# Reviewing a minibinder against DsbD

The target is the thiol:disulfide interchange protein DsbD from the Telluria group.

Target sequence: MSFLSRTLVLPLVLCSLASSAGAVDDFLDPQAAFRFSARMADANTLEATWTIAEGYYMYRERFAFKADSAQLGAPHIPPGKMKFDETFNKEVEMYRHKVTIRVPVKAGGQYTLAATGQGCADKGLCYAPQTVTVQLSATGESAPRNKFGLPAAR

Starting binder: QYDFSELDFEYLQMLERYIRRNRRRRNRRTRRLIVEMLYEIARRNPGNPEIVQYAIELILLLLLQ

Here is the predicted structure of the unmutated complex.
């Protein structure tokens, strides 16, 4: 009445489920996956750097900057790499490892920079947009420069 | 004070697609990470009940998997 073929199908289905159990899905915390830093490159330019963990990437279109007590110019975002993104179902420009963005700035002194970025893991989890705030100073640089334009060591 | 509402709504849509496509059981650490991100979105949008409700619904969807 019953054929052995029904019993063979059951083991095959079980193997299929086991093989895709997500044993590879070990995702970093957001601040470990996408690390932000910023500095004044000169009196009128800030450099914002996102350092991106291996196996992660960030979207060009999600970078944003705001400041209190300062006027920001247009960010100078370097060219990224084009990738077909299944999340957006289109080609997107993205970055791996590191991206440094230069932003013109006009400020009379100390100001707060708010930098936004968003990225995903190669394994498919996208992270919430995150905003990091840092304090910067356009005047009275924290490290005085000597006459050769190098930071003075102590 | 950054206004997250537009970006956060788009992210909730992205995350919903991820959760539905990955209906298979996730490990506990990944589930906790997703719940923590959803909680942060709800917390930072207190004046937007639509976003808060959406985040809560996704937490419930995740727990039912």

All structures and binding effects described here are computed, and none has been measured.

## The N-terminus and the loop between helices

The first mutant, Y2P, leaves predicted binding about where it was. Tyr2, in the binder's N-terminal loop, lies against target Lys66 and Thr116, whereas proline meets target Thr131. The aromatic ring seems dispensable, and the starting design remains the template, the best design so far and the basis for each new mutant.

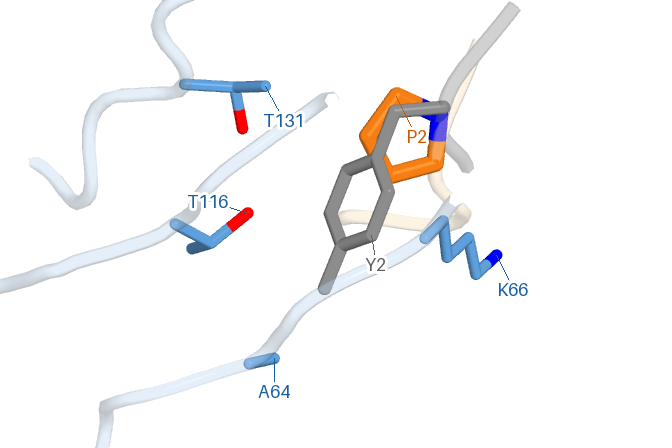
Y2P near target Lys66, Thr116 and Thr131, with the old side chain gray, the new one orange and target residues blue. Only one of the repeated predictions is pictured each time, with dashes for its possible hydrogen bonds; only those that persist from model to model count as bonds in the text.

R24G also makes no appreciable predicted difference. Neither arginine nor glycine holds a steady target contact from this spot in the loop joining binder helices 1 and 2.

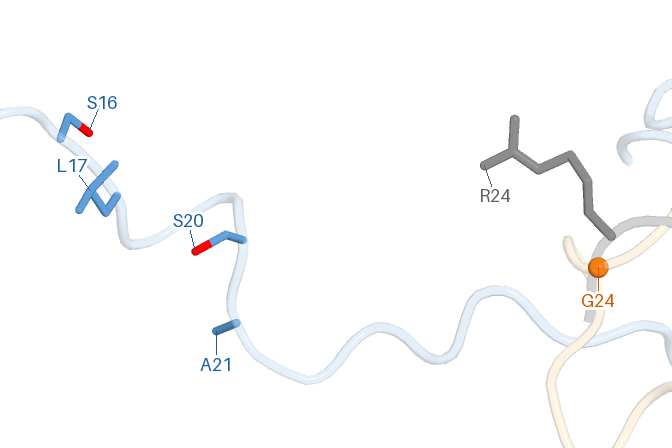
R24G with target Ser16, Leu17, Ser20 and Ala21.

Combining L7Q, Y18T, N27K and R29K gives a predicted loss. On binder helix 1, Gln7 keeps leucine's contact with target Pro129 but not Arg62, and Thr18 only grazes target Gly124, where tyrosine covered both Gly124 and Leu125. The salt bridge to target Asp26 passes from binder position 29 to Lys27. Thinner nonpolar packing is a plausible cause, though no substitution is isolated.

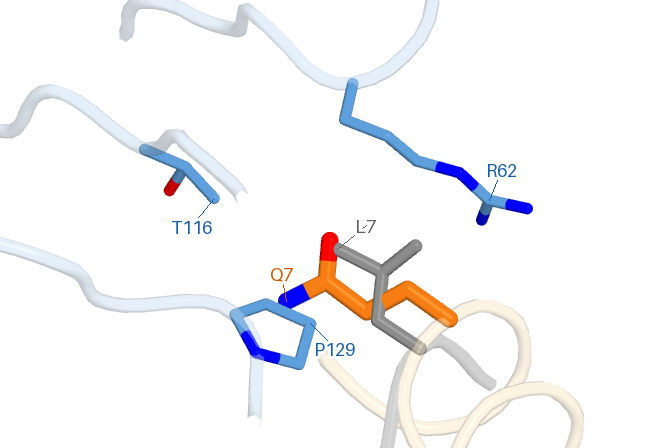
L7Q with target Arg62, Thr116 and Pro129.

T30K is neutral in the prediction. On binder helix 2, lysine gives up threonine's hydrogen bond to the target Asp25 backbone, keeps Phe27 and reaches Leu125. The pose shifts, breaking binder Arg17's hydrogen bond to target Thr87 and binder Arg29's salt bridge to target Asp26, so these polar links appear replaceable.

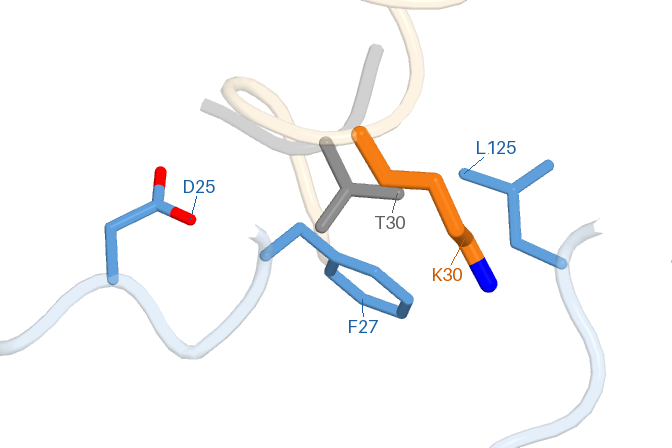
T30K with target Asp25, Phe27 and Leu125.

With R24E, predicted binding again holds level. Glutamate finds no stable partner on the target either, and nearby loop contacts merely rearrange. Charge at binder position 24 seems to matter little.

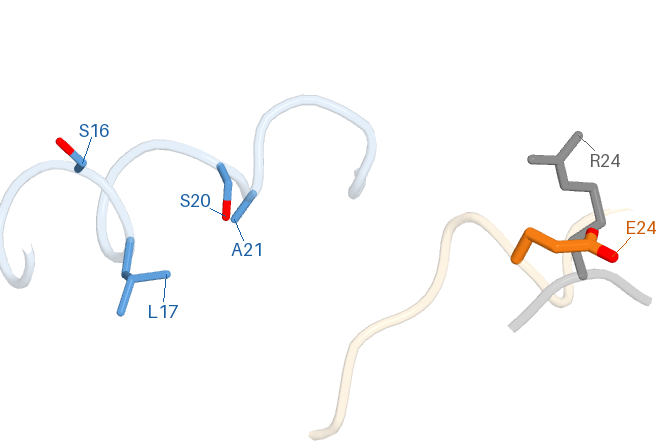
R24E with target Ser16, Leu17, Ser20 and Ala21.

## The helices along target Gly124 to Pro129

A large predicted loss follows Y2D, F4Y, Y11H and Y18H. Binder Asp2 hardly reaches target Lys66, and Tyr4 loses phenylalanine's contact with target Thr131. Binder His11 keeps the hydrogen bond to the target Cys126 backbone but, unlike tyrosine, misses Pro129. Binder His18 exchanges target Gly124 for Phe27 while retaining Leu125. More polar side chains probably cover this surface less well, but the blame cannot be divided.

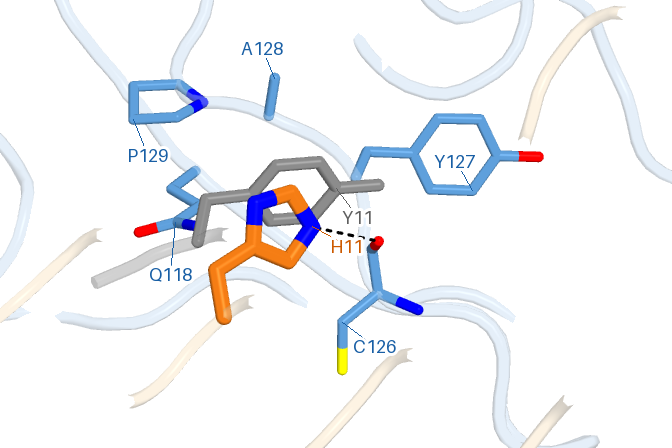
Y11H with target Gln118 and Cys126 through Pro129.

L15A brings neither a predicted gain nor a loss. Leucine on binder helix 1 only brushes target Leu125, and alanine has no steady contact. The pose moves, and binder Tyr11 lets go of target Cys126 while binder Phe4 picks up target Ala64 and Lys66, perhaps in compensation.

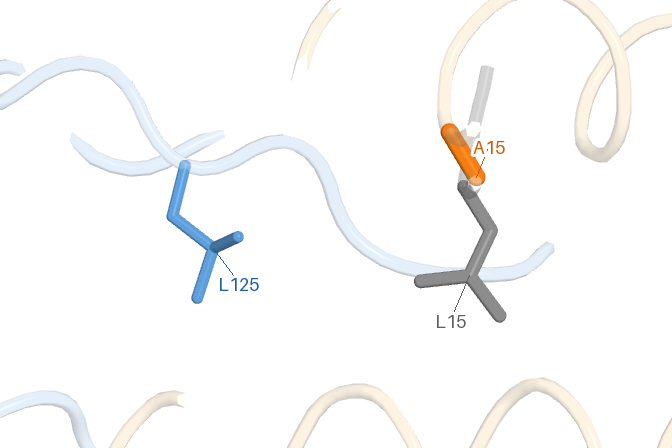
L15A beside target Leu125.

Together, Y2D, R25N, L33H and I34L produce a large predicted loss. No reliable pose emerges, so the new contacts cannot be read. In the template, binder Arg25 has no steady partner, binder Leu33 rests on target Pro30 and Tyr127, and binder Ile34 on target Leu125. Disturbing this hydrophobic face of helix 2 is one possible explanation.

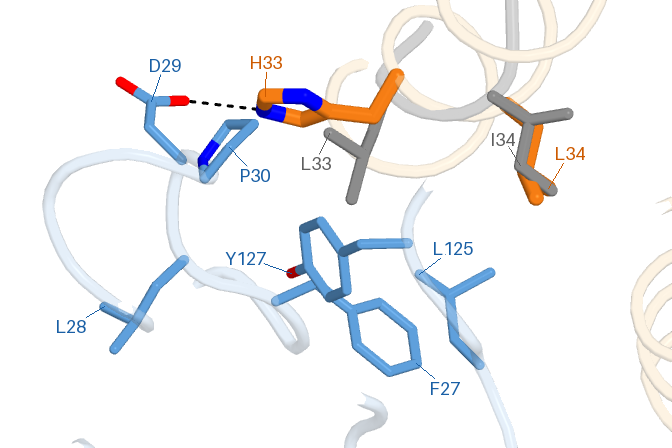
L33H and I34L with target Phe27 through Pro30, Leu125 and Tyr127.

For L7D, L33R, E36R and E50V, the predicted loss is also large. Binder Asp7 forms a salt bridge with target Arg62, and binder Arg33 forms one with target Asp29 but abandons Pro30 and Tyr127. Binder positions 36 and 50 stay clear of the target. New charge pairs apparently make poor replacements for leucine packing, although the other substitutions could affect the fold.

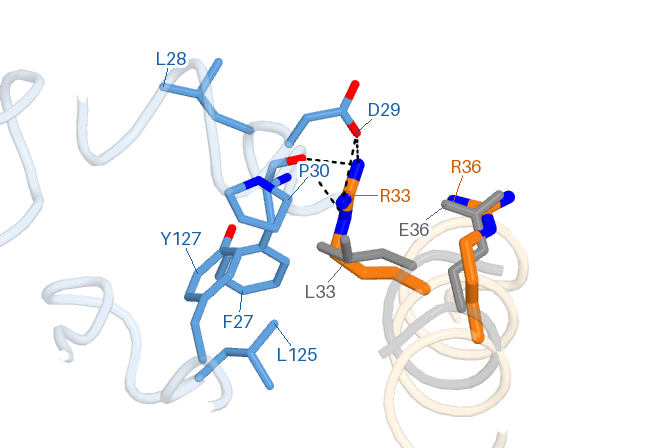
L33R and E36R with target Phe27 through Pro30, Leu125 and Tyr127.

## Around target Arg62 and Phe27

E10W alone causes a predicted loss. Glutamate on binder helix 1 pairs with target Arg62, while tryptophan spreads across target Tyr59, Arg62, Thr87, Phe88 and Gln118. The salt bridge disappears, and binder Met14 loses target Phe88. Despite its wider reach, the ring probably costs more by removing the charge pair and crowding its neighbor.

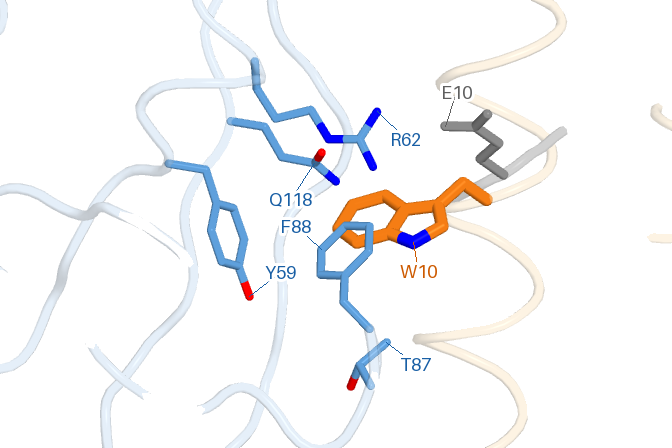
E10W among target Tyr59, Arg62, Thr87, Phe88 and Gln118.

The mutant carrying L15I, R29Y, T30A and I41K shows a large predicted loss. Binder Ile15 remains marginal. Binder Tyr29 trades the salt bridge with target Asp26 for contacts with Asp25, Phe27 and Asp29, and binder Ala30 cannot hydrogen bond through its side chain. Binder Lys41 leaves target Ala128, where isoleucine sat, and binder residues 7 and 11 both lose target Pro129. Since T30K shed the same Asp25 and Asp26 links harmlessly, the missing packing is the likelier cause.

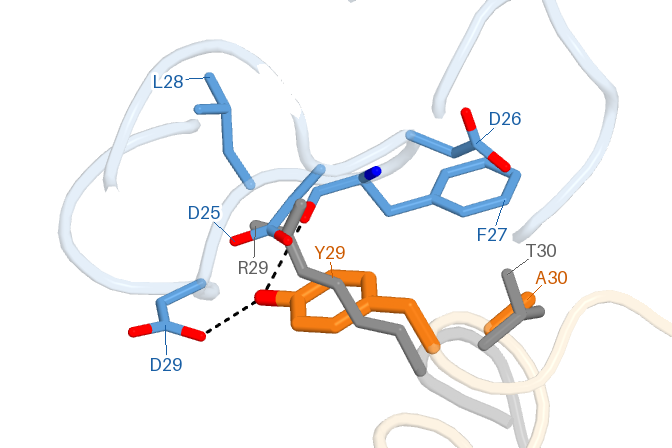
R29Y and T30A with target Asp25 through Asp29.

F4T, E10S, R24N and I34K add up to a predicted loss. Binder Thr4 scarcely meets target Thr131, and binder Ser10 offers target Arg62 a hydrogen bond in place of a salt bridge. Binder Asn24 stays free, while Lys34 still lies against target Leu125. The result fits a preference for an acid at position 10 without proving it.

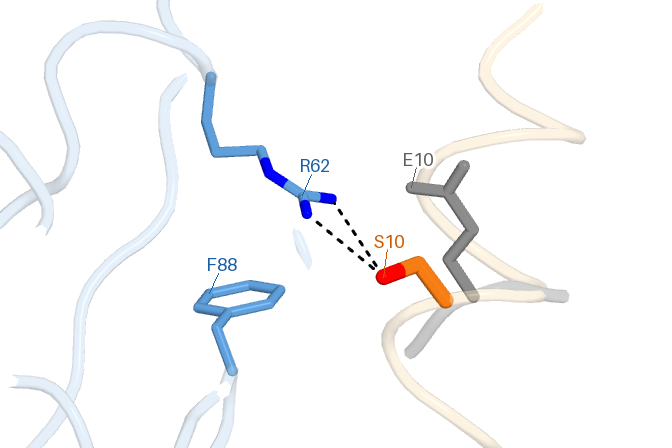
E10S with target Arg62 and Phe88.

## Helix 1 and the neighboring target strands

Y11W delivers a predicted gain and becomes the template. Tyrosine on binder helix 1 lies along target Cys126 to Pro129, with a hydrogen bond to the Cys126 backbone. In a shifted pose, tryptophan still covers target Tyr127 to Pro129 and bonds to the backbones of both Cys126 and Tyr127. A broad ring bearing a hydrogen-bond donor seems well matched to this loop, and its size may distinguish it from histidine.

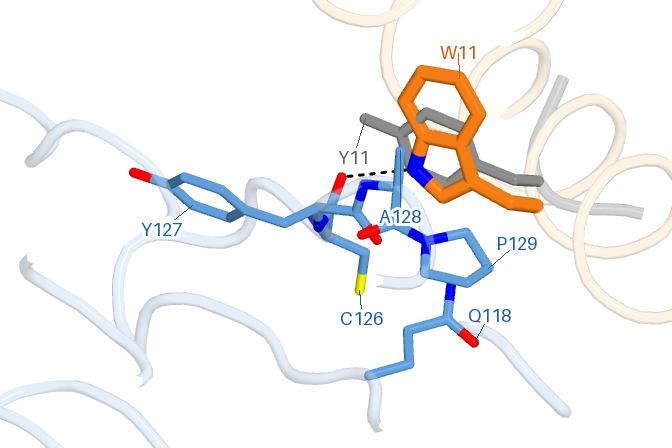
Y11W with target Gln118 and Cys126 through Pro129.

Adding Y2P, F4M, L7M and E10D yields a further predicted gain, and all four enter the template. Binder Pro2 meets target Arg62, leaving the area around Lys66 that tyrosine occupied. Binder Met4 keeps only target Thr116 of phenylalanine's partners, Met7 preserves leucine's contacts, and Asp10 retains the Arg62 salt bridge. Binder Gln1 now settles against target Ala64 and Phe65, hydrogen bonding to the latter's backbone. This reseated terminus may explain the gain, but no single substitution can be credited, and Y2P alone was neutral on the starting design.

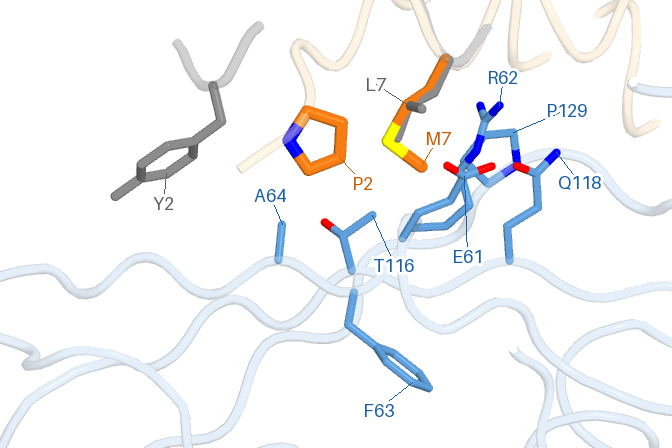
Y2P and L7M near target Arg62, Thr116 and Pro129, with the old binder overlaid on the new pose.

On this template, P2M, Y18H, T30K and I34T bring a predicted loss. Binder Met2 slips almost off target Arg62. Binder His18 and Thr34 both largely release target Leu125, although binder Lys30 reaches it and bonds to the target Gly124 backbone. Binder Leu33 also loses target Pro30. The smaller side chains plausibly leave Leu125 less well enclosed.

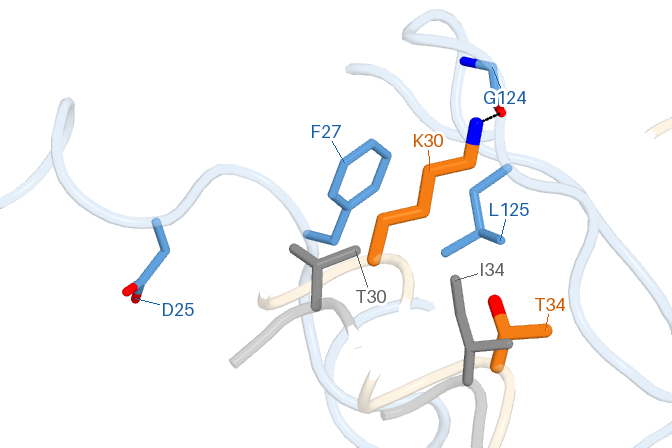
T30K and I34T with target Asp25, Phe27, Gly124 and Leu125.

Predicted binding is essentially unchanged by M14L. Methionine on binder helix 1 touches target Tyr59, Thr87, Phe88 and Cys126, and leucine keeps just Thr87 and Phe88. Nonpolar cover for those two may be enough. The template retains methionine.

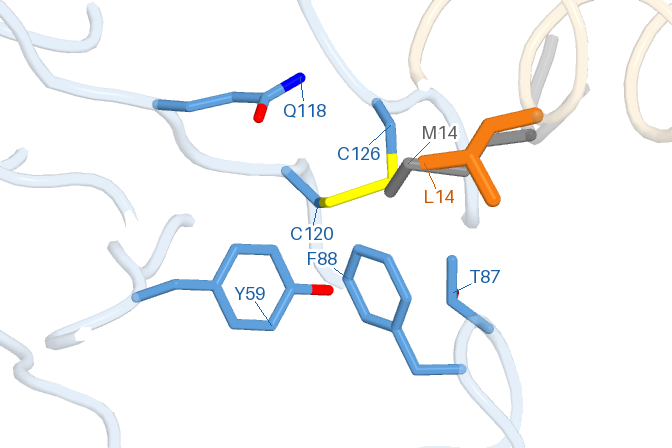
M14L with target Tyr59, Thr87, Phe88 and Cys126.

M4H, M7Y, D10E and M37Q lead to a large predicted loss. Binder His4 leaves target Thr116, Tyr7 loses Thr116 and Pro129, and binder Gln1 detaches. Binder Gln37 bonds to the target Ala128 backbone but gives up methionine's contact with Tyr127. Binder Glu10 still pairs with target Arg62, which points to poorer packing as the cause.

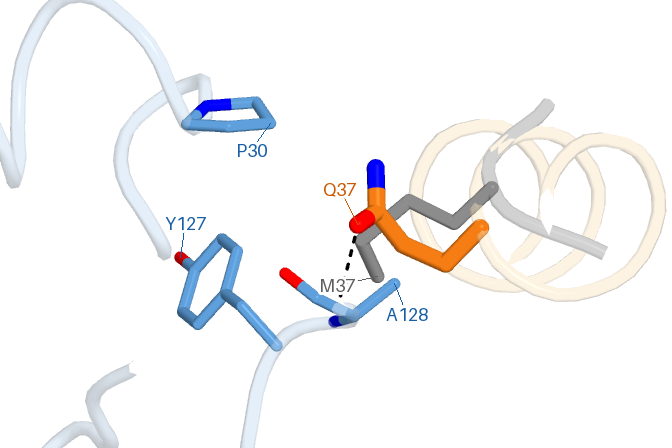
M37Q with target Pro30, Tyr127 and Ala128.

M4Q comes out even in the prediction and is not carried forward. Binder Gln4 replaces methionine's packing on target Thr116 with a hydrogen bond to target Thr131. Threonines offer both methyl and hydroxyl groups, which may be why either side chain serves.

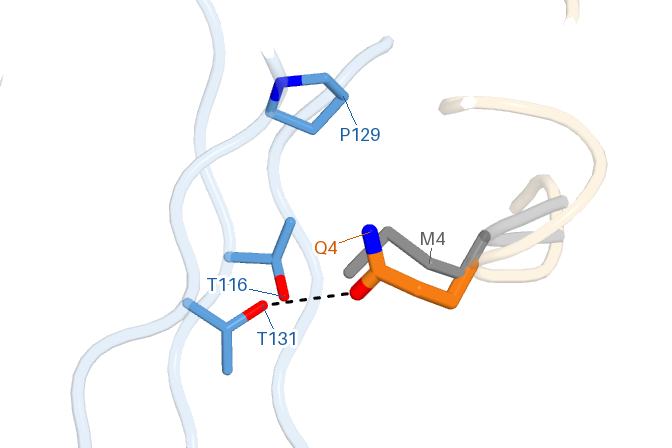
M4Q with target Thr116, Pro129 and Thr131.

Q1L, D8S, N27Y and T30K result in a large predicted loss. Binder Leu1 loses glutamine's hold on target Ala64 and Phe65, and Ser8 drops a faint contact with target Pro129. Binder Tyr27 lacks asparagine's hydrogen bond to target Asp26, while Lys30 stays on target Phe27. The pose shifts, and binder Pro2 and Met4 disengage too. Release of the N-terminus is a reasonable suspect, though Q1L is not tested alone.

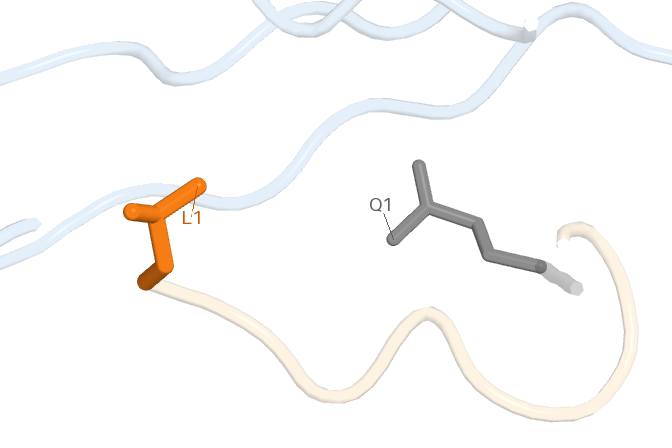
Q1L, with the old binder overlaid on the new pose and no target residue near enough to draw.

## What the target asks of a binder

The best design overall carries Y2P, F4M, L7M, E10D and Y11W. It is a predicted gain over the start, with a confidently modelled interface.

Final binder: QPDMSEMDFDWLQMLERYIRRNRRRRNRRTRRLIVEMLYEIARRNPGNPEIVQYAIELILLLLLQ

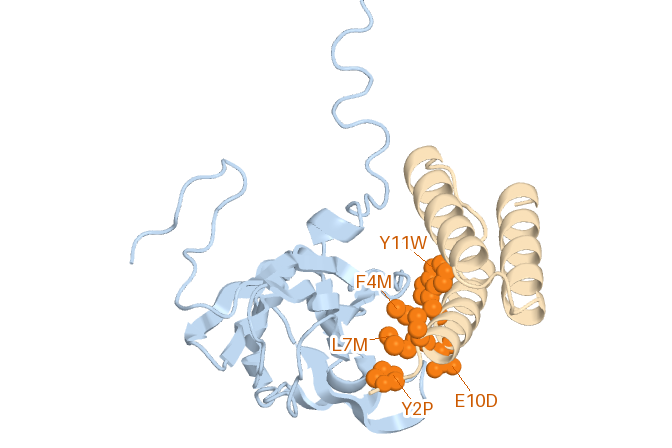
The final complex, with the target pale blue, the binder pale orange and side chains that differ from the start as orange spheres.

The predictions favor nonpolar coverage of target Gly124 to Pro129, supported by backbone hydrogen bonds. The clearest single choices are tryptophan at binder position 11 and an acid at position 10, facing target Arg62. Binder position 14 takes methionine or leucine against target Thr87 and Phe88.

Evidence from combined substitutions favors methionine or leucine at binder position 7, tyrosine at 18, and hydrophobic side chains at 33, 34, 37 and 41. It also supports keeping binder Gln1 and Pro2, which seat the terminus near target Arg62 to Phe65. Binder positions 15, 24 and 30 tolerate the single substitutions tried, and position 4 accepts methionine or glutamine.

The predictions argue against a bulky ring at binder position 10 and against polar or charged replacements across the hydrophobic face, even when these add a salt bridge or hydrogen bond.